Q: What is the target, and where does the binder sit on it?

A: It is a DUF4177 domain-containing protein from Chloroflexota. The binder, a nanobody, covers a site made of strands, adjoining loops and one face of a helix. All structures and binding outcomes here are predicted from models of the complex, not measured.

Q: The target sequence is: MTKWEYMYAKAYKEKIEEINGKDVGVFKPQGFLGGIMEGQPEVSEFLEKSGQDGWEVVGICPASEGASYWRLILKRPIS

The starting nanobody is: QVQLVESGGGSVQAGGSLRLSCAASGVTSSILNMGWFRQAPGKQREFVAAIKRKDGITYYADSVKGRFTITRDNAKNTMYLQMDSLKPEDTAVYYCNAYALFEAGFVLNYWGQGTQVTVSS

Predicted structure:
Amino acid sequence: MTKWEYMYAKAYKEKIEEINGKDVGVFKPQGFLGGIMEGQPEVSEFLEKSGQDGWEVVGICPASEGASYWRLILKRPIS
Amino acid sequence: QVQLVESGGGSVQAGGSLRLSCAASGVTSSILNMGWFRQAPGKQREFVAAIKRKDGITYYADSVKGRFTITRDNAKNTMYLQMDSLKPEDTAVYYCNAYALFEAGFVLNYWGQGTQVTVSS
């Protein structure tokens, strides 16, 4: 009996913004007024790297946040 | 993957001091950076201080430089924020933040639940 683990991603257009409900990227502080989020991958890069780790996309759907937001659901077997 | 728990918040009069703690658990070897943000009612969350895990380099918002000191204890996976010379404008919910590696080399942000700091005149 195969058991599965799942990964949930949220994208805006072609960029992955969240994985498993967590913001993707690194906040780089730049003085008093804040900083920059860096390191959000393109969807294509996310899929390629995740696939190398055994993840398979099993669903996509539009997100209710508005135009151009969408979600991906991936799974892989747990040994 | 990573859980963060803040402590040390409370009420103090202007000019006083508090020390916040943030304990990390889970896959803590994946943590790259830890820091503090704060949010006052009706305002946006703002950066306070950060410390890099590898080399210990620290960063501070201009509004807290010279008054706040961020340190860490890698053996306990705990970060501290020493807050001295506190002012009423420091009143906020303080959030611990960490950036950590996830599978495939992605970096994810983790947040604690927040701890209230109130500085009265």

How do they meet?

A: Mostly through CDR3. With each chain numbered sequentially, not by an antibody scheme, binder Phe102, Phe106 and Leu108 gather around target Ile19, while binder Val107 and Asn109 pair backbone to backbone with target Gly25 and Asp23. The nanobody's framework residues Phe37 and Phe47 rest against target Phe27.

Q: Each trial alters the parent sequence, meaning the best design so far. What does binder Tyr99 to His do?

A: The substitution is computed to be favorable, and His99 enters the parent sequence. Like tyrosine, the smaller ring lies against target Val26 and Phe27 and hydrogen-bonds to the Phe27 backbone. Binder Phe47 loses contact with target Phe27, and binder Glu103 its hydrogen bond to target Trp55, so the contacts do not explain the gain.

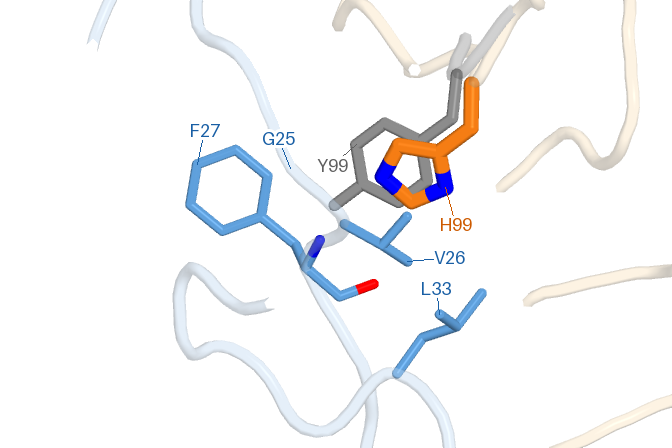
Binder Tyr99 (gray) to His (orange), with target Gly25, Val26, Phe27 and Leu33 in blue. Only one of the repeated predictions is pictured each time, with dashes for its possible hydrogen bonds; some don't hold up in repeat predictions, and the text doesn't count them.

Q: What about binder Ala104 to Trp?

A: The modelled interface improves, and Trp104 is kept. Alanine only grazes target Asp53, whereas the indole spreads across target Met7, Phe46, Lys49, Ser50, Asp53 and Trp55 and hydrogen-bonds to Asp53. Covering this surface along the helix probably outweighs losing the salt bridge from binder Glu103 to target Arg76 and the contact of binder Leu108 with target Ile19.

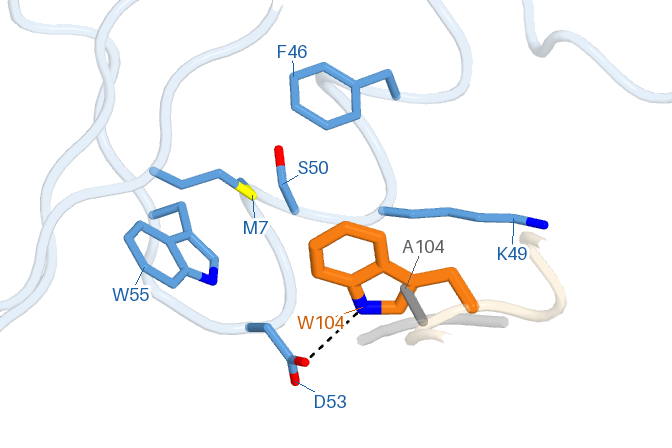
Binder Ala104 to Trp, with target Met7, Phe46, Lys49, Asp53 and Trp55.

Q: And binder Val107 to Gln?

A: It is predicted to destabilize the complex greatly, so valine stays. Glutamine preserves the backbone hydrogen bond with target Gly25 but gives up valine's packing against Gly25 and Val26. Binder His99 also loses its hold on target Phe27. A compact, branched side chain seems to suit this strand-like pairing better than a flexible polar one.

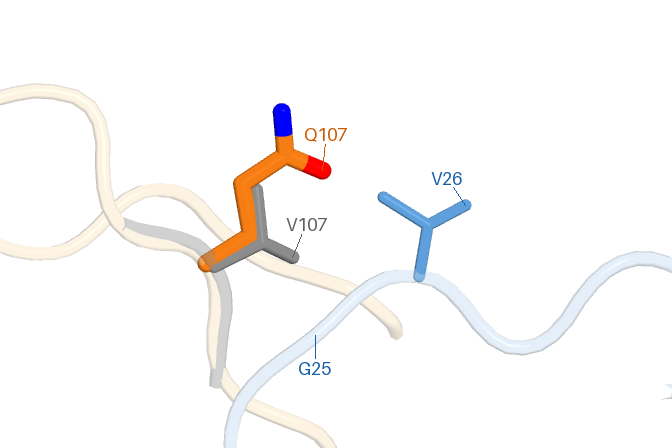
Binder Val107 to Gln, beside target Gly25 and Val26.

Q: How does binder His99 to Glu fare?

A: It is predicted to stabilize the complex, and Glu99 is carried forward. Glutamate keeps the contact with target Val26 and the hydrogen bond to the Phe27 backbone, for which a carboxylate is a good acceptor. It no longer packs against target Phe27, but binder Phe47 returns to that residue, so a ring at position 99 appears dispensable.

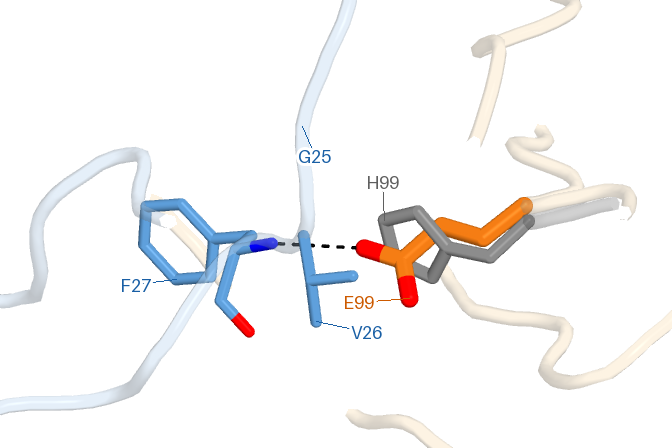
Binder His99 to Glu, with target Gly25, Val26 and Phe27.

Q: What happens with binder Phe106 to Ala?

A: The modelled interface deteriorates sharply, and the parent sequence stands. Phenylalanine nestles among target Ile19, Pro41, Phe46 and Lys49, while the alanine variant cannot be placed reliably on the target. A methyl group presumably leaves this largely nonpolar hollow unfilled.

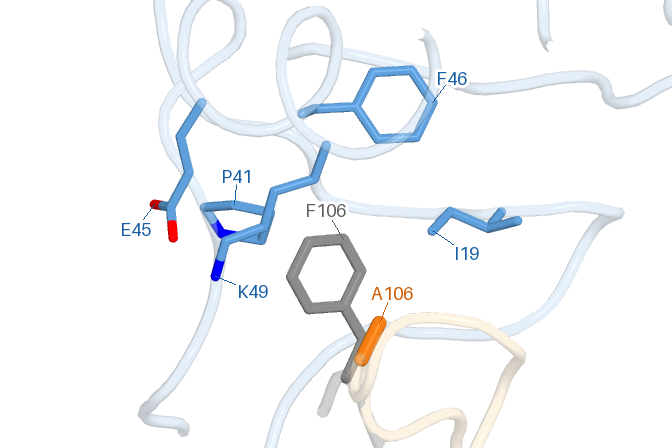
Binder Phe106 to Ala, with target Ile19, Pro41, Phe46 and Lys49.

Q: What does binder Leu108 to Met do?

A: This substitution is computed to be highly unfavorable and is dropped. Methionine retains leucine's contacts with target Lys22 and Val24 and also reaches Ile19. However, binder Phe102 leaves target Met7, and binder Asn109 loses a side-chain hydrogen bond to the backbone of target Asp23. The longer chain may unsettle its neighbors.

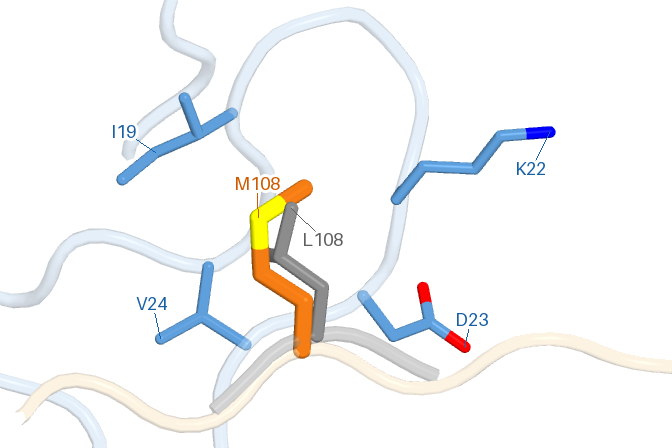
Binder Leu108 to Met, near target Ile19, Lys22, Asp23 and Val24.

Q: And binder Trp104 to Phe?

A: It is predicted to destabilize the complex markedly, so tryptophan remains. The smaller ring covers much of the same patch but misses target Phe46, and it has no hydrogen-bond donor. Binder Glu103 regains its salt bridge with target Arg76 without making up the difference. Aromatic character alone appears insufficient.

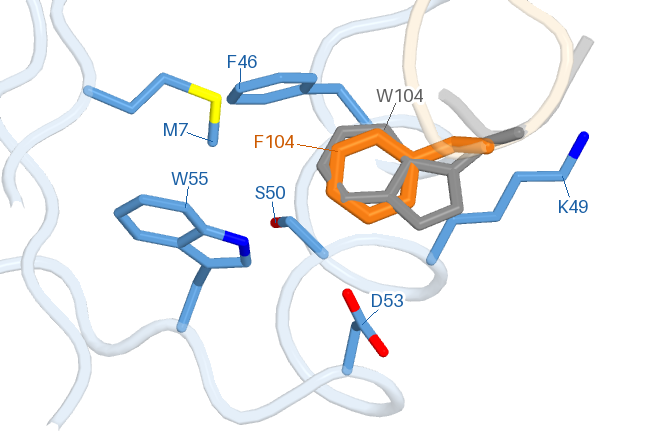
Binder Trp104 to Phe, with target Met7, Phe46, Lys49, Asp53 and Trp55.

Q: What about binder Trp104 to Val?

A: The modelled interface deteriorates severely, and valine is not adopted. Of the broad patch under the indole, it touches only target Lys49 and Asp53. The salt bridge between binder Glu103 and target Arg76 again returns, but valine is probably too short to replace the lost packing.

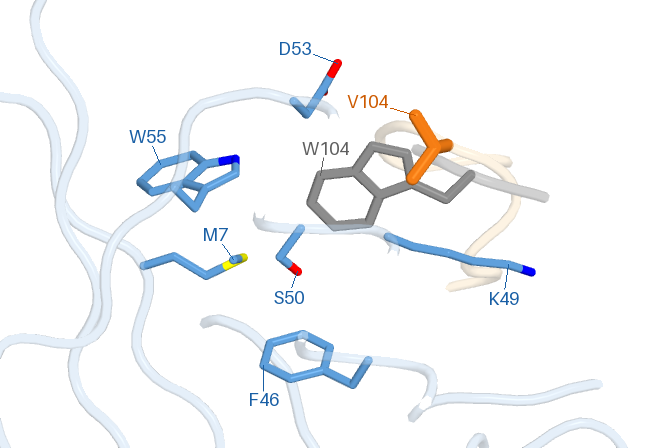
Binder Trp104 to Val, with target Met7, Phe46, Lys49, Asp53 and Trp55.

Q: How does the trial of binder Phe102 to Asp turn out?

A: It is computed to be very unfavorable, and Phe102 stays. The ring lies on target Met7 and Ile19, whereas aspartate finds no lasting contact, as might be expected of a short, charged group facing nonpolar residues. Binder Trp104 gains a backbone hydrogen bond to target Lys49 but loses target Phe46, and binder Leu108 slips off target Val24.

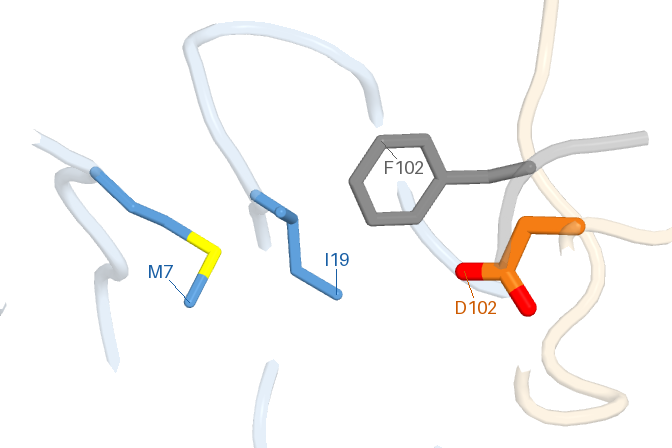
Binder Phe102 to Asp, beside target Met7 and Ile19.

Q: What comes of binder Asn109 to Gln?

A: The modelled interface improves, and Gln109 joins the parent sequence. It keeps the backbone pairing with target Asp23 and the hydrogen bond to the Gly25 backbone. Asparagine's side-chain bond to the Asp23 backbone goes, but glutamine now lies against target Asp23 and Met37. The extra methylene plausibly supplies the reach for that packing.

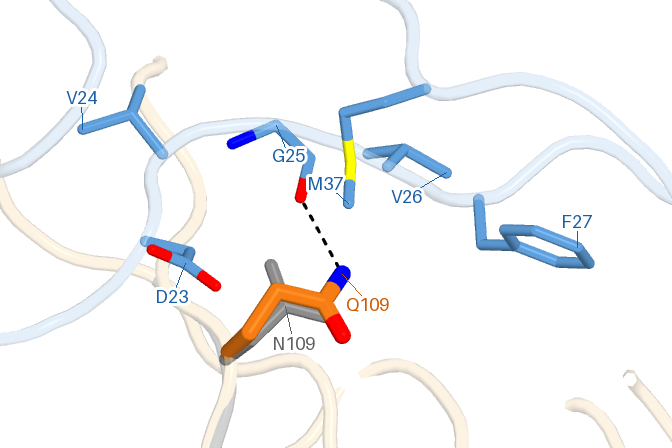
Binder Asn109 to Gln, with target Asp23, Gly25 and Met37.

Q: With Gln109 in place, what does binder Leu108 to Met do?

A: It is again predicted to destabilize the complex greatly, and leucine is retained. As before, methionine adds target Ile19 to Lys22 and Val24, while binder Phe102 loses target Met7. That loss recurs in both backgrounds, which suggests that these binder side chains compete for room around target Ile19.

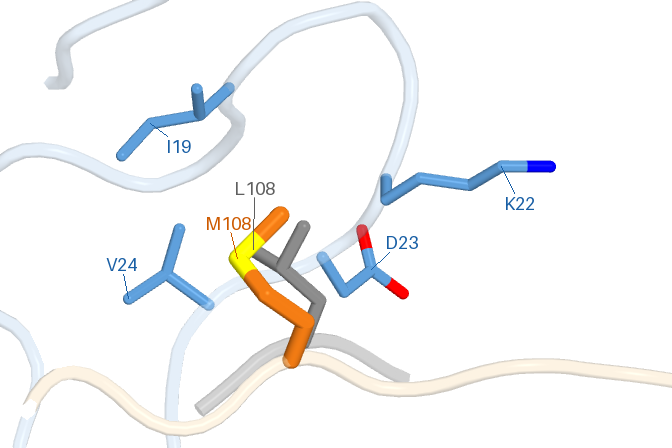
Binder Leu108 to Met, with target Ile19, Lys22, Asp23 and Val24.

Q: And binder Leu108 to Phe?

A: The substitution is computed to be strongly unfavorable and is set aside. The ring also reaches target Ile19 while keeping Lys22 and Val24. Binder Trp104 gains a backbone hydrogen bond to target Lys49, but binder Phe106 loses contact with that lysine, and binder Phe102 with target Met7. Crowding is again a plausible cause.

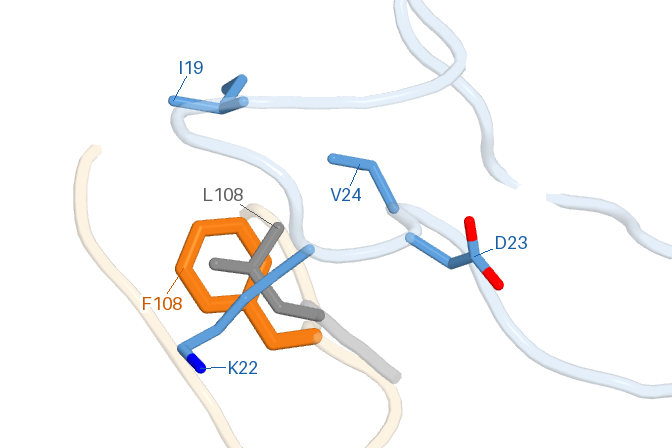
Binder Leu108 to Phe, near target Ile19, Lys22, Asp23 and Val24.

Q: What happens with binder Glu99 to Asn?

A: The modelled interface deteriorates considerably, so Glu99 stays. Asparagine still touches target Val26 but lacks the hydrogen bond to the Phe27 backbone that tyrosine, histidine and glutamate all make, perhaps because it is too short. Binder Tyr59 picks up target Phe32, while binder Val107 loses target Val26 and binder Gln109 loses target Met37.

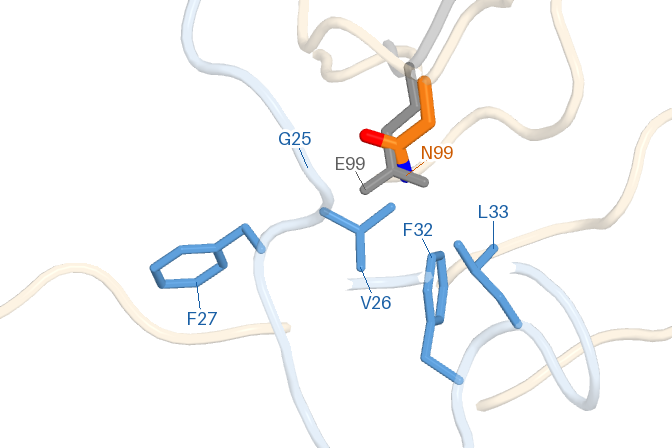
Binder Glu99 to Asn, with target Val26, Phe27 and Phe32.

Q: How does binder Phe106 to Val fare?

A: It is computed to be unfavorable and is not kept. Valine touches target Val24 in place of Ile19, Pro41, Phe46 and Lys49. Binder Leu108 regains target Ile19, and binder Glu103 its salt bridge with target Arg76, yet a small hydrophobic group apparently cannot stand in for the ring.

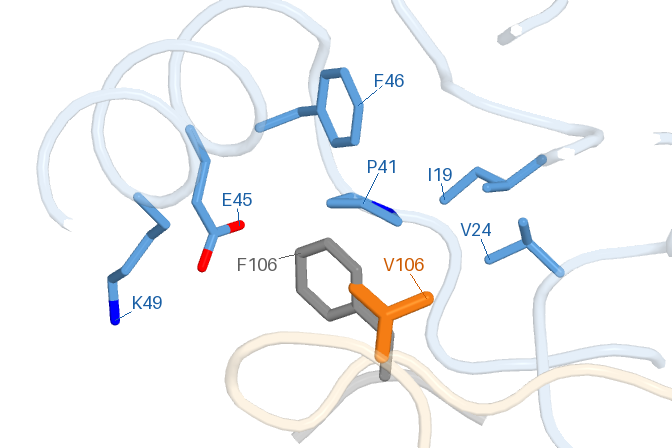
Binder Phe106 to Val, with target Ile19, Val24, Pro41, Phe46 and Lys49.

Q: What about binder Leu108 to Arg?

A: It is predicted to destabilize the complex severely, leaving the parent sequence unchanged. Leucine rests against target Lys22 and Val24, but the arginine variant has no trustworthy placement from which to read contacts. A long, positively charged side chain would probably sit poorly between a lysine and a nonpolar valine.

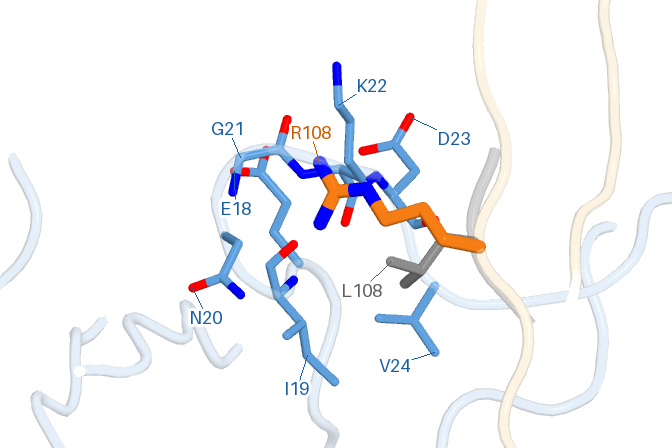
Binder Leu108 to Arg, overlaid on the earlier design's pose, with target Ile19, Lys22 and Val24.

Q: And binder Phe102 to Leu?

A: The modelled interface deteriorates greatly, and phenylalanine is retained. Leucine only brushes target Ile19 and misses Met7. Binder Leu108 gains contact with target Ile19, but binder Trp104 loses target Phe46, as it does in the aspartate trial. The ring at position 102 may therefore both cover the target and brace the tryptophan.

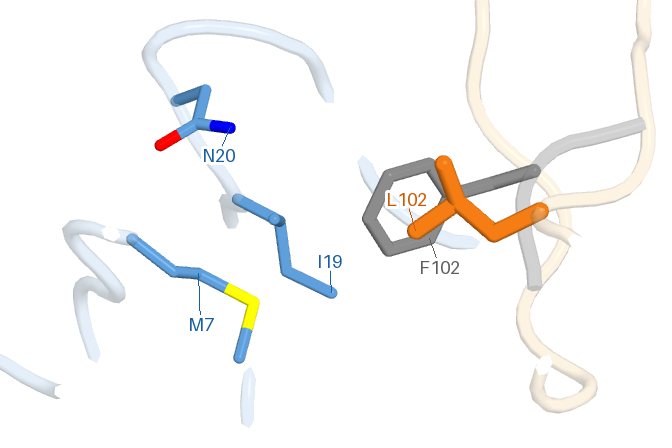
Binder Phe102 to Leu, beside target Met7, Ile19 and Asn20.

Q: What does binder Trp104 to Arg do?

A: It is predicted to destabilize the complex, so Trp104 stays. Arginine forms a salt bridge and a backbone hydrogen bond with target Asp53 but forfeits the indole's broad packing. Binder Glu103 gains target Trp55 and Arg76, and binder Leu108 gains target Ile19. Charge pairing may explain why the setback is smaller than with phenylalanine or valine.

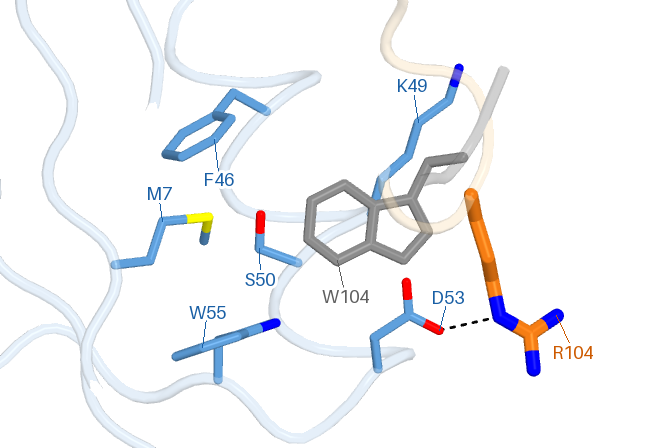
Binder Trp104 to Arg, with target Met7, Phe46, Lys49, Asp53 and Trp55.

Q: How does binder Phe106 to His turn out?

A: The substitution is computed to be highly unfavorable and is discarded. Phenylalanine fits against target Ile19, Pro41, Phe46 and Lys49, whereas histidine yields no dependable arrangement of the complex. Its smaller, more polar ring is probably a poor match for those surroundings.

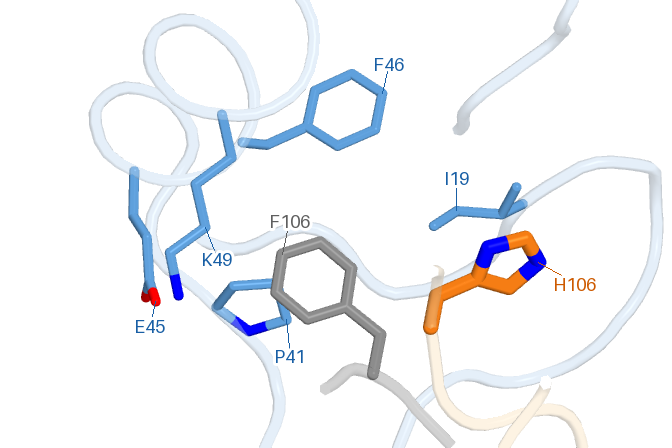
Binder Phe106 to His, overlaid on the earlier design's pose, with target Ile19, Pro41, Phe46 and Lys49.

Q: Which design comes out best overall?

A: The one with Tyr99 to Glu, reached by way of histidine, together with Ala104 to Trp and Asn109 to Gln. It is predicted to be far better than the start, and its interface is modelled with confidence. Its sequence is: QVQLVESGGGSVQAGGSLRLSCAASGVTSSILNMGWFRQAPGKQREFVAAIKRKDGITYYADSVKGRFTITRDNAKNTMYLQMDSLKPEDTAVYYCNAEALFEWGFVLQYWGQGTQVTVSS

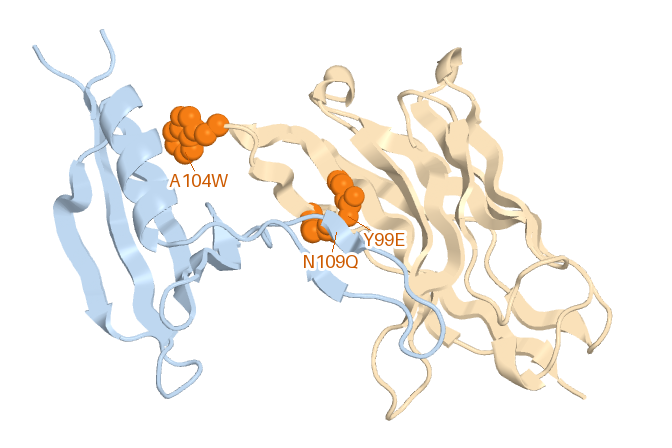
The whole final complex, with the target pale blue, the binder pale orange and the side chains that differ from the start as orange spheres.

Q: So what does this target want from a binder?

A: The predictions favor large aromatic side chains in CDR3: Phe102 over target Met7 and Ile19, Trp104 across the helix and target Trp55, and Phe106 among target Ile19, Pro41, Phe46 and Lys49. Every smaller or charged replacement tried for these fares worse, even when a salt bridge appears.

Along the target stretch from Lys22 to Phe27, they favor backbone hydrogen bonds backed by side chains of the right length. That means a compact, nonpolar binder Val107, and polar binder Glu99 and Gln109 reaching the backbone of target Phe27 and Gly25, with the nanobody's Phe37 and Phe47 covering target Phe27. They disfavor asparagine at binder position 99, glutamine at 107, and longer, bulkier or positively charged replacements for Leu108, where an added contact can come at a neighbor's expense.